# Reading a binder's interface, one mutation at a time

The target is a Toprim domain-containing protein from an unclassified Candidatus Micrarchaeota, and the sequence shown may be one domain of it. Toprim domains are best known from topoisomerases and primases. Every structure here is predicted, and every ranking is calculated from those predicted interfaces; nothing is measured.

Target sequence: MLSDKLLRKKKEIDKVFHALDSTLVLVEGKRDRAALRDAGVTAPVVLCGGRKAERVAEEAQSLGLPATLLFDWDDEGERKTGEYSELMKADVRLRKKMKRLLGLRTVEELGFRLSELEKKVNENNGKNLHRHGKVPGEGELRDRRHRREA

Starting design, a minibinder of 76 residues: MSEEEKRKQLMAVKFLYRIVEENDMLLKEVLDIFAEYGISQEELGEMVPKMSEEEKQATVEAMKEAKIEYRKRKGQ

Predicted starting complex, target first:
Amino acid sequence: MLSDKLLRKKKEIDKVFHALDSTLVLVEGKRDRAALRDAGVTAPVVLCGGRKAERVAEEAQSLGLPATLLFDWDDEGERKTGEYSELMKADVRLRKKMKRLLGLRTVEELGFRLSELEKKVNENNGKNLHRHGKVPGEGELRDRRHRREA
Amino acid sequence: MSEEEKRKQLMAVKFLYRIVEENDMLLKEVLDIFAEYGISQEELGEMVPKMSEEEKQATVEAMKEAKIEYRKRKGQ
Repeated sequence: MLSDKLLRKKKEIDKVFHALDSTLVLVEGKRDRAALRDAGVTAPVVLCGGRKAERVAEEAQSLGLPATLLFDWDDEGERKTGEYSELMKADVRLRKKMKRLLGLRTVEELGFRLSELEKKVNENNGKNLHRHGKVPGEGELRDRRHRREA
Repeated sequence: MSEEEKRKQLMAVKFLYRIVEENDMLLKEVLDIFAEYGISQEELGEMVPKMSEEEKQATVEAMKEAKIEYRKRKGQ
């Protein structure tokens, strides 16, 4: 029951990251970009901080990609999300899903929240390793290198 | 737009932003330099999918040198 819920959450988050990689991602600054890169996101990233929103939106739209807004989930980030949403076509669904799934307040804390989830999943995978072997209380030789080939 | 056209566009924009990020450049600078070499954004969309990783990295490095020349001209 709990392990199924965690696995579904992990799968949903993986889908969100996959979807991000197909868009132009707008963030506040270099620390946010670094957090995304540390999380394995390879999307092109536009840095919005210190720039006029009208100019950034024009630049972003000229590239012809779907755009995703990823500002922090505080009052300033909500204001910027609204501002850019008025200036350009942009997706806010992925930002909303990330908040719902990970409880994020900032983009910078992404690595911490992902590490928390991964630890919980690994703890349940320790219990669920029996599914691959299906031999409780019996010896089993298992090659862990299969996990890396994904 | 077809899925293939979307993929090519994404690859080209990812490459543009790789140059931006690795060389600490502005997108405008990168596009201006490519244009000076006769390479439009449309041509990048056709070129990038055909480039090897070695060719991409060599281009990133060449753009670092081109940045220096570009900024000298703009600083005059």

How does the starting design sit? Helix 1 of the binder does most of the work. Its Tyr17 packs on the target's Pro44, Val45, Val46 and Leu63 and hydrogen-bonds to Glu59. Nearby, binder Val13 packs on Pro44, Leu63 and Leu65, and Leu10 on Ser22 and Leu65. The side chain of Gln9 hydrogen-bonds to the backbone of Leu63, and Lys14 does the same with Asp21 while also bonding to Thr42. At the far end come two charge pairs: binder Glu21 with target Arg37, and binder Asp24, in the loop after the helix, with target Lys30. From helix 2, Leu27 packs on Glu59 and Leu63.

## 1. Position 41, helix 3

In the starting design, what happens if a polar side chain on helix 3 becomes a large aromatic one, Q41Y?

Prediction: the candidate ranks better than the starting design and becomes the working design. Gln41 makes only slight contact with the target's Ser62 and Leu63. Tyr41 packs on Leu63 and its side chain hydrogen-bonds to that residue's backbone, though Tyr17 loses its bond to Glu59. The larger aromatic surface probably helps.

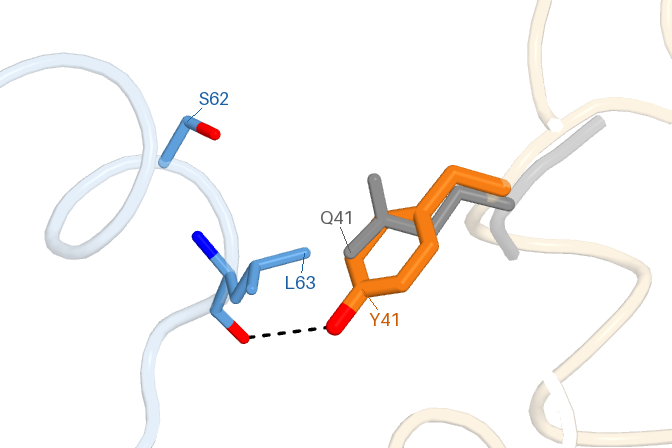
Close-up of Q41Y, with the old side chain in gray, the new one in orange and the target's Ser62 and Leu63 in blue. Dashes in these pictures mark polar contacts in a single prediction; the text follows the consensus of the predictions, so the two can differ.

## 2. Positions 14, 27, 28 and 43

Four mutations now arrive together: K14R on helix 1, L27G and K28E on helix 2, and E43K on helix 3. What do they do as a set?

Prediction: this candidate ranks better, and all four mutations are carried forward. Arg14 keeps the bonds to Asp21's backbone and to Thr42, and adds one to Thr42's backbone. Gly27 gives up Leu27's packing on Glu59 and Leu63. Glu28 replaces a lysine that had no steady contact; it forms salt bridges with target Arg51 and Arg55, and its backbone bonds to Glu59, despite the like charge there. Residue 43 touches nothing steadily before or after. Elsewhere, Tyr17 regains its bond to Glu59, Leu16 packs on Leu63, and Leu26 on Arg51. The new charge pairs may contribute, but the set cannot be divided.

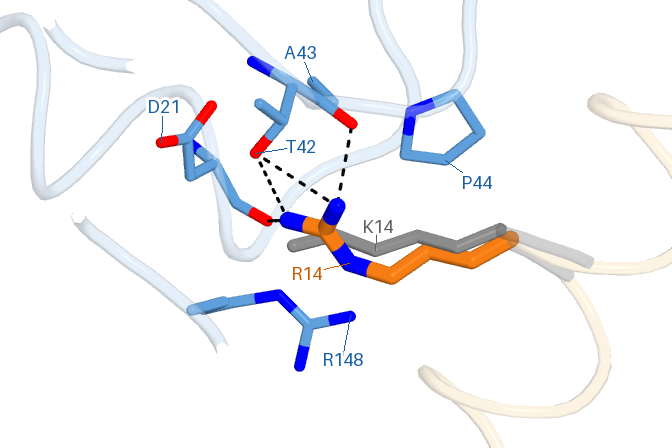
Close-up of K14R, with the target's Asp21, Thr42, Ala43, Pro44 and Arg148.

## 3. Positions 9, 17, 21 and 27

Can the working design take Q9M, Y17H, E21Q and G27N at once?

Prediction: it ranks far worse, so the working design stays. The model no longer settles on a way for the binder to sit, so no new contacts can be read. At stake were Gln9's bond to Leu63's backbone, Tyr17's packing and its bond to Glu59, and Glu21's salt bridges, which in the working design reach both Arg33 and Arg37. Gly27 had little to lose. One plausible factor is the missing negative charge at 21, but four changes are mixed here.

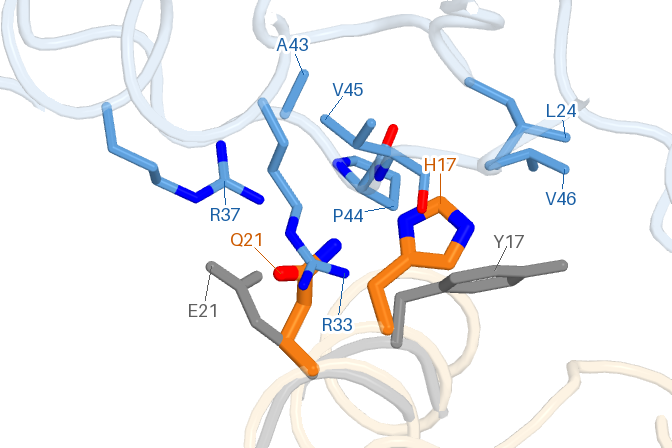
Close-up of Y17H and E21Q, the variant laid onto the earlier design's pose, with the target's Leu24, Arg33, Arg37 and Val45 among the residues drawn.

## 4. Position 17, helix 1

Y17F removes a single hydroxyl group and keeps the ring. How much does that hydroxyl matter?

Prediction: the candidate ranks worse, and Tyr17 stays. Phe17 still packs on Leu24, Pro44, Val45, Val46 and Leu63 of the target, but the hydrogen bond to Glu59 is gone. Leu16's packing on Leu63 and the bond from Glu28's backbone to Glu59 disappear too. The likely reason is polarity: phenylalanine has nothing to offer Glu59.

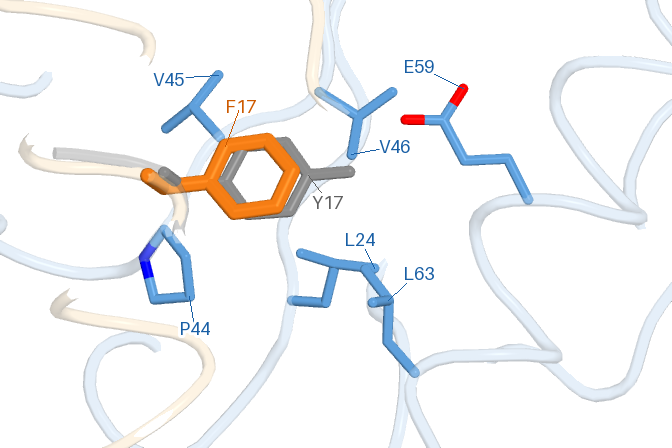
Close-up of Y17F, with the target's Leu24, Pro44, Val45, Val46, Glu59 and Leu63.

## 5. Positions 17, 21, 28 and 41

The same Y17F returns with E21R, E28Y and Y41P. What does the larger set do?

Prediction: it ranks far worse than the working design, which is kept. The binder's placement becomes uncertain, so the new side chains cannot be assigned contacts. Y17F alone costs less than this, so the further loss comes from the other mutations or from the combination. Charge offers one inference: E21R sets a positive side chain where Glu21 had paired with Arg33 and Arg37.

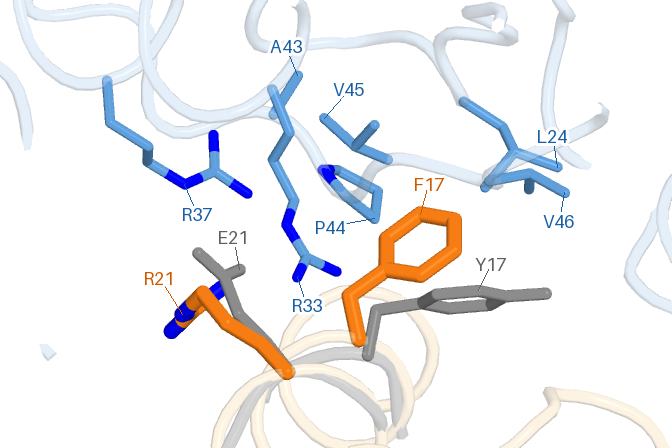
Close-up of Y17F and E21R, the variant laid onto the earlier design's pose, with the target's Leu24, Arg33, Arg37 and Val45 among the residues drawn.

## 6. Positions 17, 24, 26 and 41

Now consider Y17E, D24S, L26M and Y41N. Can new polar contacts stand in for the old ones?

Prediction: far worse is where this candidate ranks, and none of the four is kept. Here the contacts are readable. Glu17 gains a salt bridge with target Arg37 and a bond to Val45's backbone, but loses the packing on Leu24, Pro44, Val45, Val46 and Leu63. Ser24 drops the salt bridge with Lys30. Met26 still packs on Arg51. Asn41 bonds to Ser62's backbone instead of Leu63's and no longer packs. Arg14 also loses two of its hydrogen bonds. A charged side chain probably suits the greasy patch under residue 17 poorly, though the blame is shared.

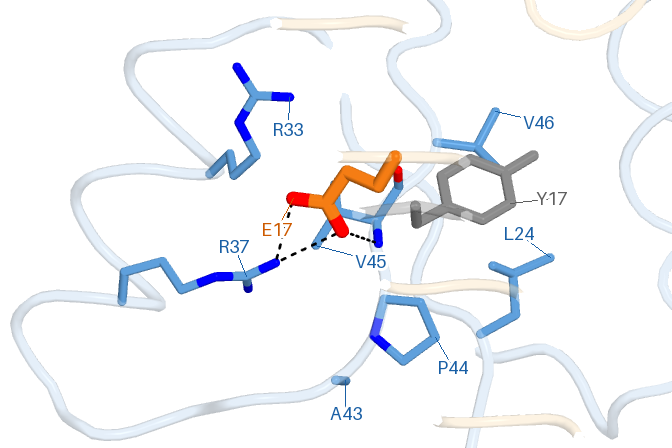
Close-up of Y17E, with the target's Leu24, Arg33, Arg37, Pro44, Val45 and Val46 among the residues drawn.

## 7. Position 21, helix 1

What if the acid facing two target arginines becomes a bulky aromatic, E21W?

Prediction: the candidate ranks far worse, and Glu21 remains. Glu21 packs on Arg33 and makes salt bridges with Arg33 and Arg37; with Trp21, no reliable placement emerges to compare. Tryptophan carries no charge to pair with the arginines, which probably explains much of the fall.

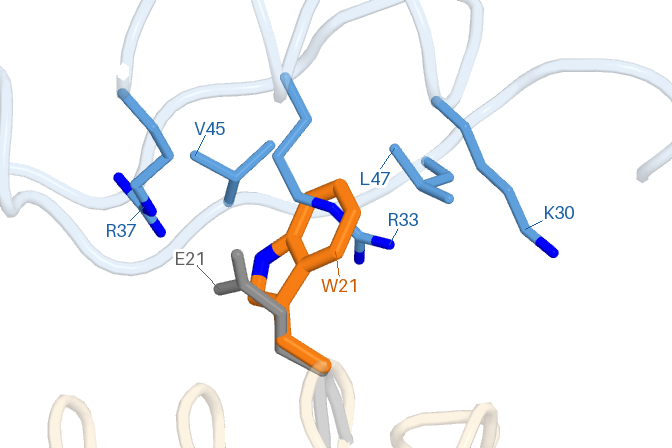
Close-up of E21W, the variant laid onto the earlier design's pose, with the target's Lys30, Arg33, Arg37, Val45 and Leu47.

## 8. Position 9, helix 1

Gln9 lies beside target residues Leu63, Gly64 and Leu65. Would an aromatic, Q9F, do as well or better there?

Prediction: it ranks worse, so Gln9 stays. The glutamine side chain hydrogen-bonds to Leu63's backbone and packs on Gly64 and Leu65. Phe9 only grazes Leu63 and Leu65. Its ring cannot replace the polar bond, a likely reason for the drop.

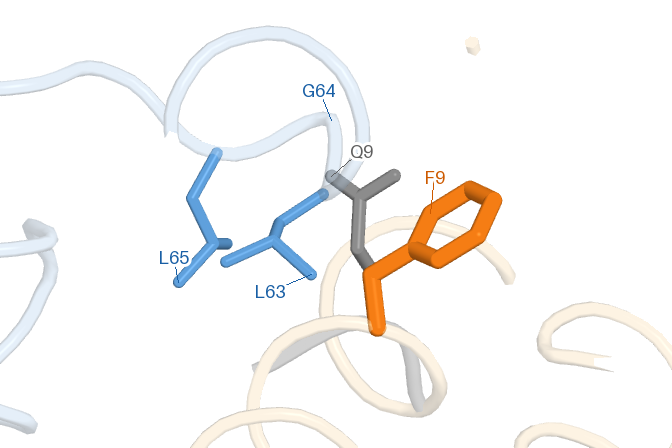
Close-up of Q9F, with the target's Leu63, Gly64 and Leu65.

## 9. Position 26, in the loop

Leu26 packs on target Arg51. Does trimming it slightly, with L26V, change anything?

Prediction: the candidate ranks level with the working design, which is retained. Val26 still packs on Arg51. Around it, Glu28 loses its salt bridge with Arg51, while Gly27's backbone gains a bond to Glu59 and Arg14 packs on Ala150. Both side chains are nonpolar and similar in size, which may be why so little shifts.

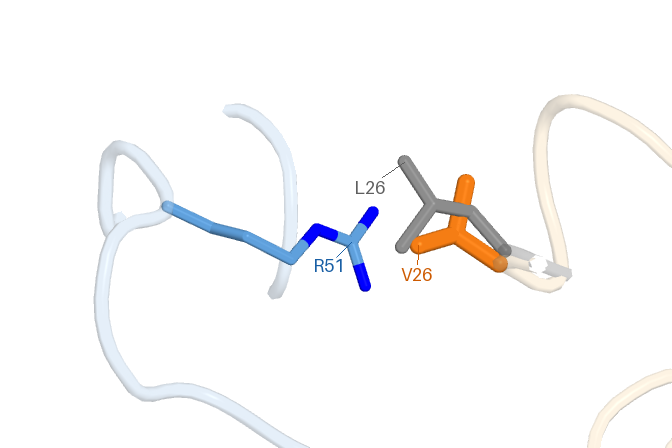
Close-up of L26V, with the target's Arg51.

## 10. Position 24, in the loop

Asp24 pairs with the target's Lys30. What follows from reversing its charge, D24K?

Prediction: this ranks far worse, and Asp24 is kept. The salt bridge with Lys30 is the contact at risk, and the model gives no dependable arrangement to replace it. Two lysines would repel each other, a reasonable inference for the loss.

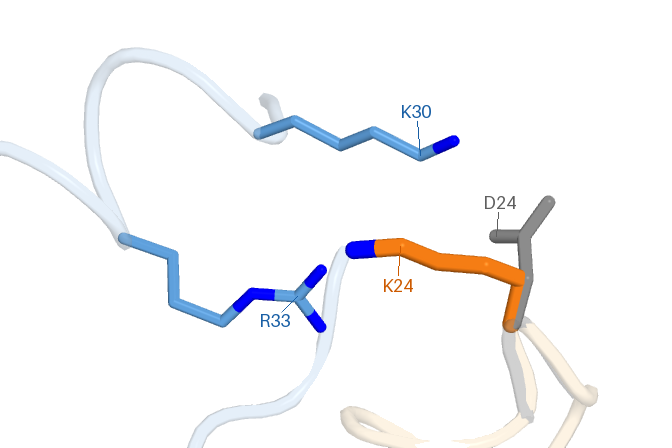
Close-up of D24K, the variant laid onto the earlier design's pose, with the target's Lys30 and Arg33.

## 11. Positions 13, 14, 21 and 28

What becomes of the working design under V13I, R14K, E21A and E28F?

Prediction: the candidate ranks far worse and is set aside. Its position on the target is too uncertain to read. In the working design, Val13 packs on Pro44, Leu63 and Leu65, Arg14 holds Asp21 and Thr42, and Glu21 and Glu28 pair with target arginines. Losing both acids is a likely contributor, but nothing here separates it from the other changes.

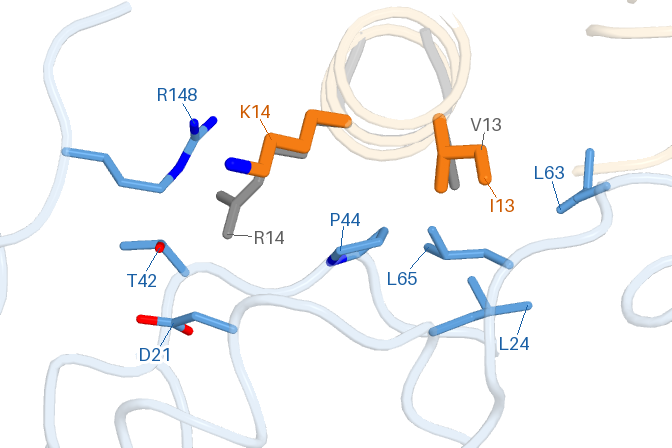
Close-up of V13I and R14K, the variant laid onto the earlier design's pose, with the target's Asp21, Thr42, Pro44, Leu63 and Leu65 among the residues drawn.

## 12. The same four positions, other side chains

This time the set is V13I, R14Q, E21D and E28D, so both acids stay acidic. Is that enough?

Prediction: again the candidate ranks far worse, and the working design stands. Ile13 packs on the same three target residues as Val13, and Asp21 keeps the contacts with Arg33 and Arg37. The changes lie elsewhere: Gln14 has no steady contact, and Asp28 loses its salt bridges with Arg51 and Arg55 and the backbone bond to Glu59, while staying close to that like charge. Aspartate is shorter than glutamate, which may explain the loss at 28; how much each position costs is unknown.

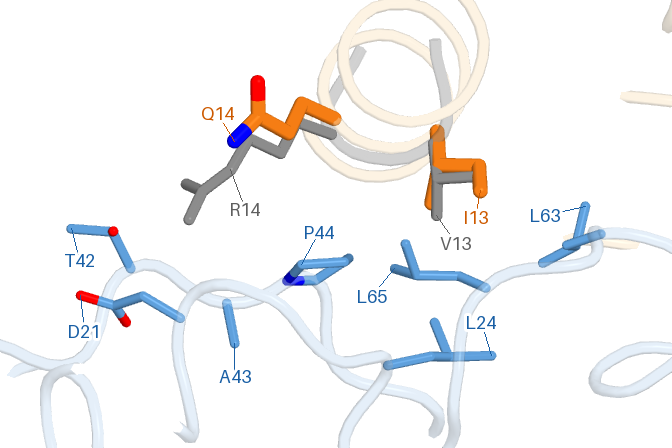
Close-up of V13I and R14Q, with the target's Asp21, Thr42, Pro44, Leu63 and Leu65 among the residues drawn.

## 13. Position 21 again

E21Q, seen earlier within a group, is now made alone. Glutamine is nearly the size of glutamate but neutral. Does the charge itself matter?

Prediction: the candidate ranks far worse, and Glu21 stays. No trustworthy placement is found, so only the old contacts can be described: packing on Arg33 and salt bridges with Arg33 and Arg37. With size nearly unchanged, the lost charge is the natural suspect.

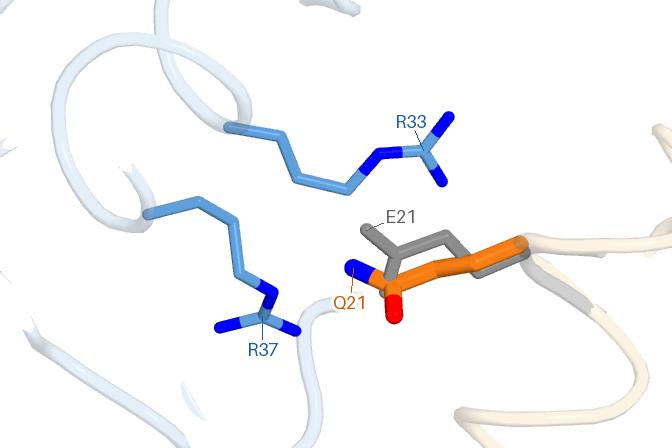
Close-up of E21Q, the variant laid onto the earlier design's pose, with the target's Arg33 and Arg37.

## 14. Position 24 again

And if Asp24 becomes neutral rather than positive, with D24Q?

Prediction: it too ranks far worse, leaving Asp24 in place. Gln24 makes no steady contact, so the salt bridge with Lys30 is gone. Glu21 also loses its salt bridge with Arg33, and Leu26 its packing on Arg51. Glutamine has no charge to offer Lys30, which is probably where the trouble starts.

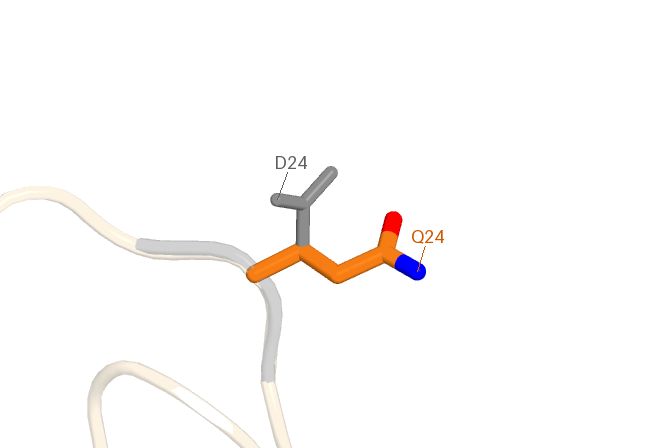
Close-up of D24Q, the old binder laid onto the new pose, with no target residue close enough to be drawn.

## 15. Positions 17, 21, 28 and 31

What do Y17R, E21H, E28H and L31F do together?

Prediction: the candidate ranks far worse, and the working design is unchanged. The binder cannot be placed with confidence. Tyr17, Glu21 and Glu28 all have substantial contacts to lose, whereas Leu31 only brushes Ser62 and Leu63. Removing two negative charges that face target arginines is a likely part of the cause.

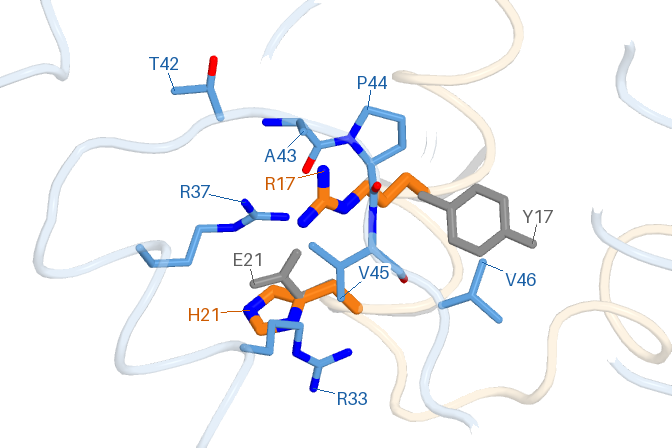
Close-up of Y17R and E21H, the variant laid onto the earlier design's pose, with the target's Arg33, Arg37, Pro44, Val45 and Val46 among the residues drawn.

## 16. Positions 24, 27, 28 and 31

Last in this set of questions: D24E keeps its negative charge, while G27N, E28P and L31A change helix 2. What is the result?

Prediction: far worse once more in rank, so nothing is carried forward. The predicted placement is unreliable, and the fate of the Asp24 salt bridge with Lys30 cannot be seen. Proline at 28 has no charge for Arg51 and Arg55, one possible factor, but the four effects remain tangled.

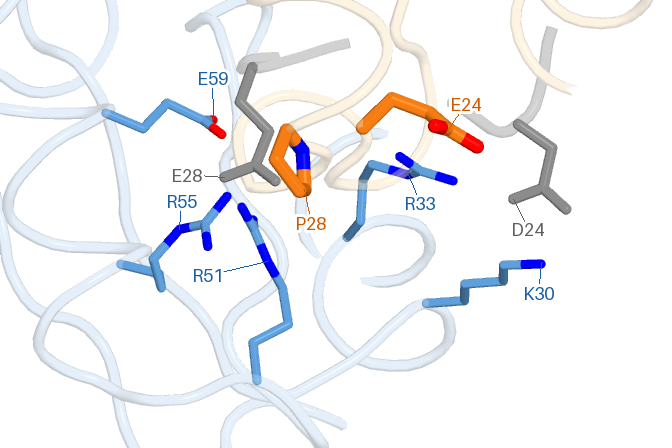
Close-up of E28P and D24E, the variant laid onto the earlier design's pose, with the target's Lys30, Arg33, Arg51, Arg55 and Glu59.

## The design that stands

The best design overall is the one formed at the second question, carrying Q41Y, K14R, L27G, K28E and E43K. It ranks far better than the starting design, with a confidently predicted interface.

Final design: MSEEEKRKQLMAVRFLYRIVEENDMLGEEVLDIFAEYGISYEKLGEMVPKMSEEEKQATVEAMKEAKIEYRKRKGQ

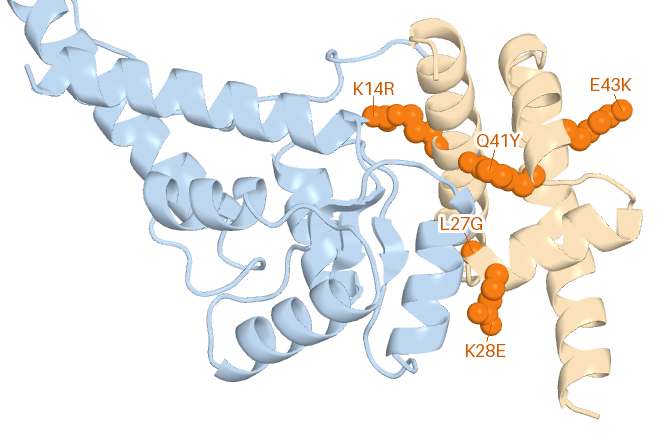
The whole final complex, target in pale blue and binder in pale orange, with the side chains that differ from the start as orange spheres.

## What this target wants from a binder

The predictions favor a binder that matches two kinds of surface. The first is nonpolar, around the target's Leu24, Pro44, Val45, Val46 and Leu63. Tyr17 suits it: an aromatic ring for packing, plus a hydroxyl for Glu59. Phenylalanine alone ranks worse, and histidine, glutamate and arginine appear only in groups that fall far. Tyr41 adds packing on Leu63 and ranks better than glutamine. Val13 packs nearby; isoleucine keeps its contacts, but only within a failing group. Gln9 is favored over phenylalanine for its bond to Leu63's backbone.

The second surface is positive. Glu21 faces Arg33 and Arg37, and Asp24 faces Lys30. The predictions favor avoiding neutral side chains at both positions, and a positive one at 24; a positive one at 21 was tried only in a group. Whether the other acid would serve at either position is open, since E21D and D24E were each tested only alongside other mutations.

Some lessons stay tentative. Arg14 and Glu28 have good contacts, with Asp21 and Thr42 and with Arg51 and Arg55, but they arrived together and were never tested singly. At position 26, leucine and valine rank about the same. Positions 27, 31 and 43 make little contact in the final design, and their own effects remain unknown.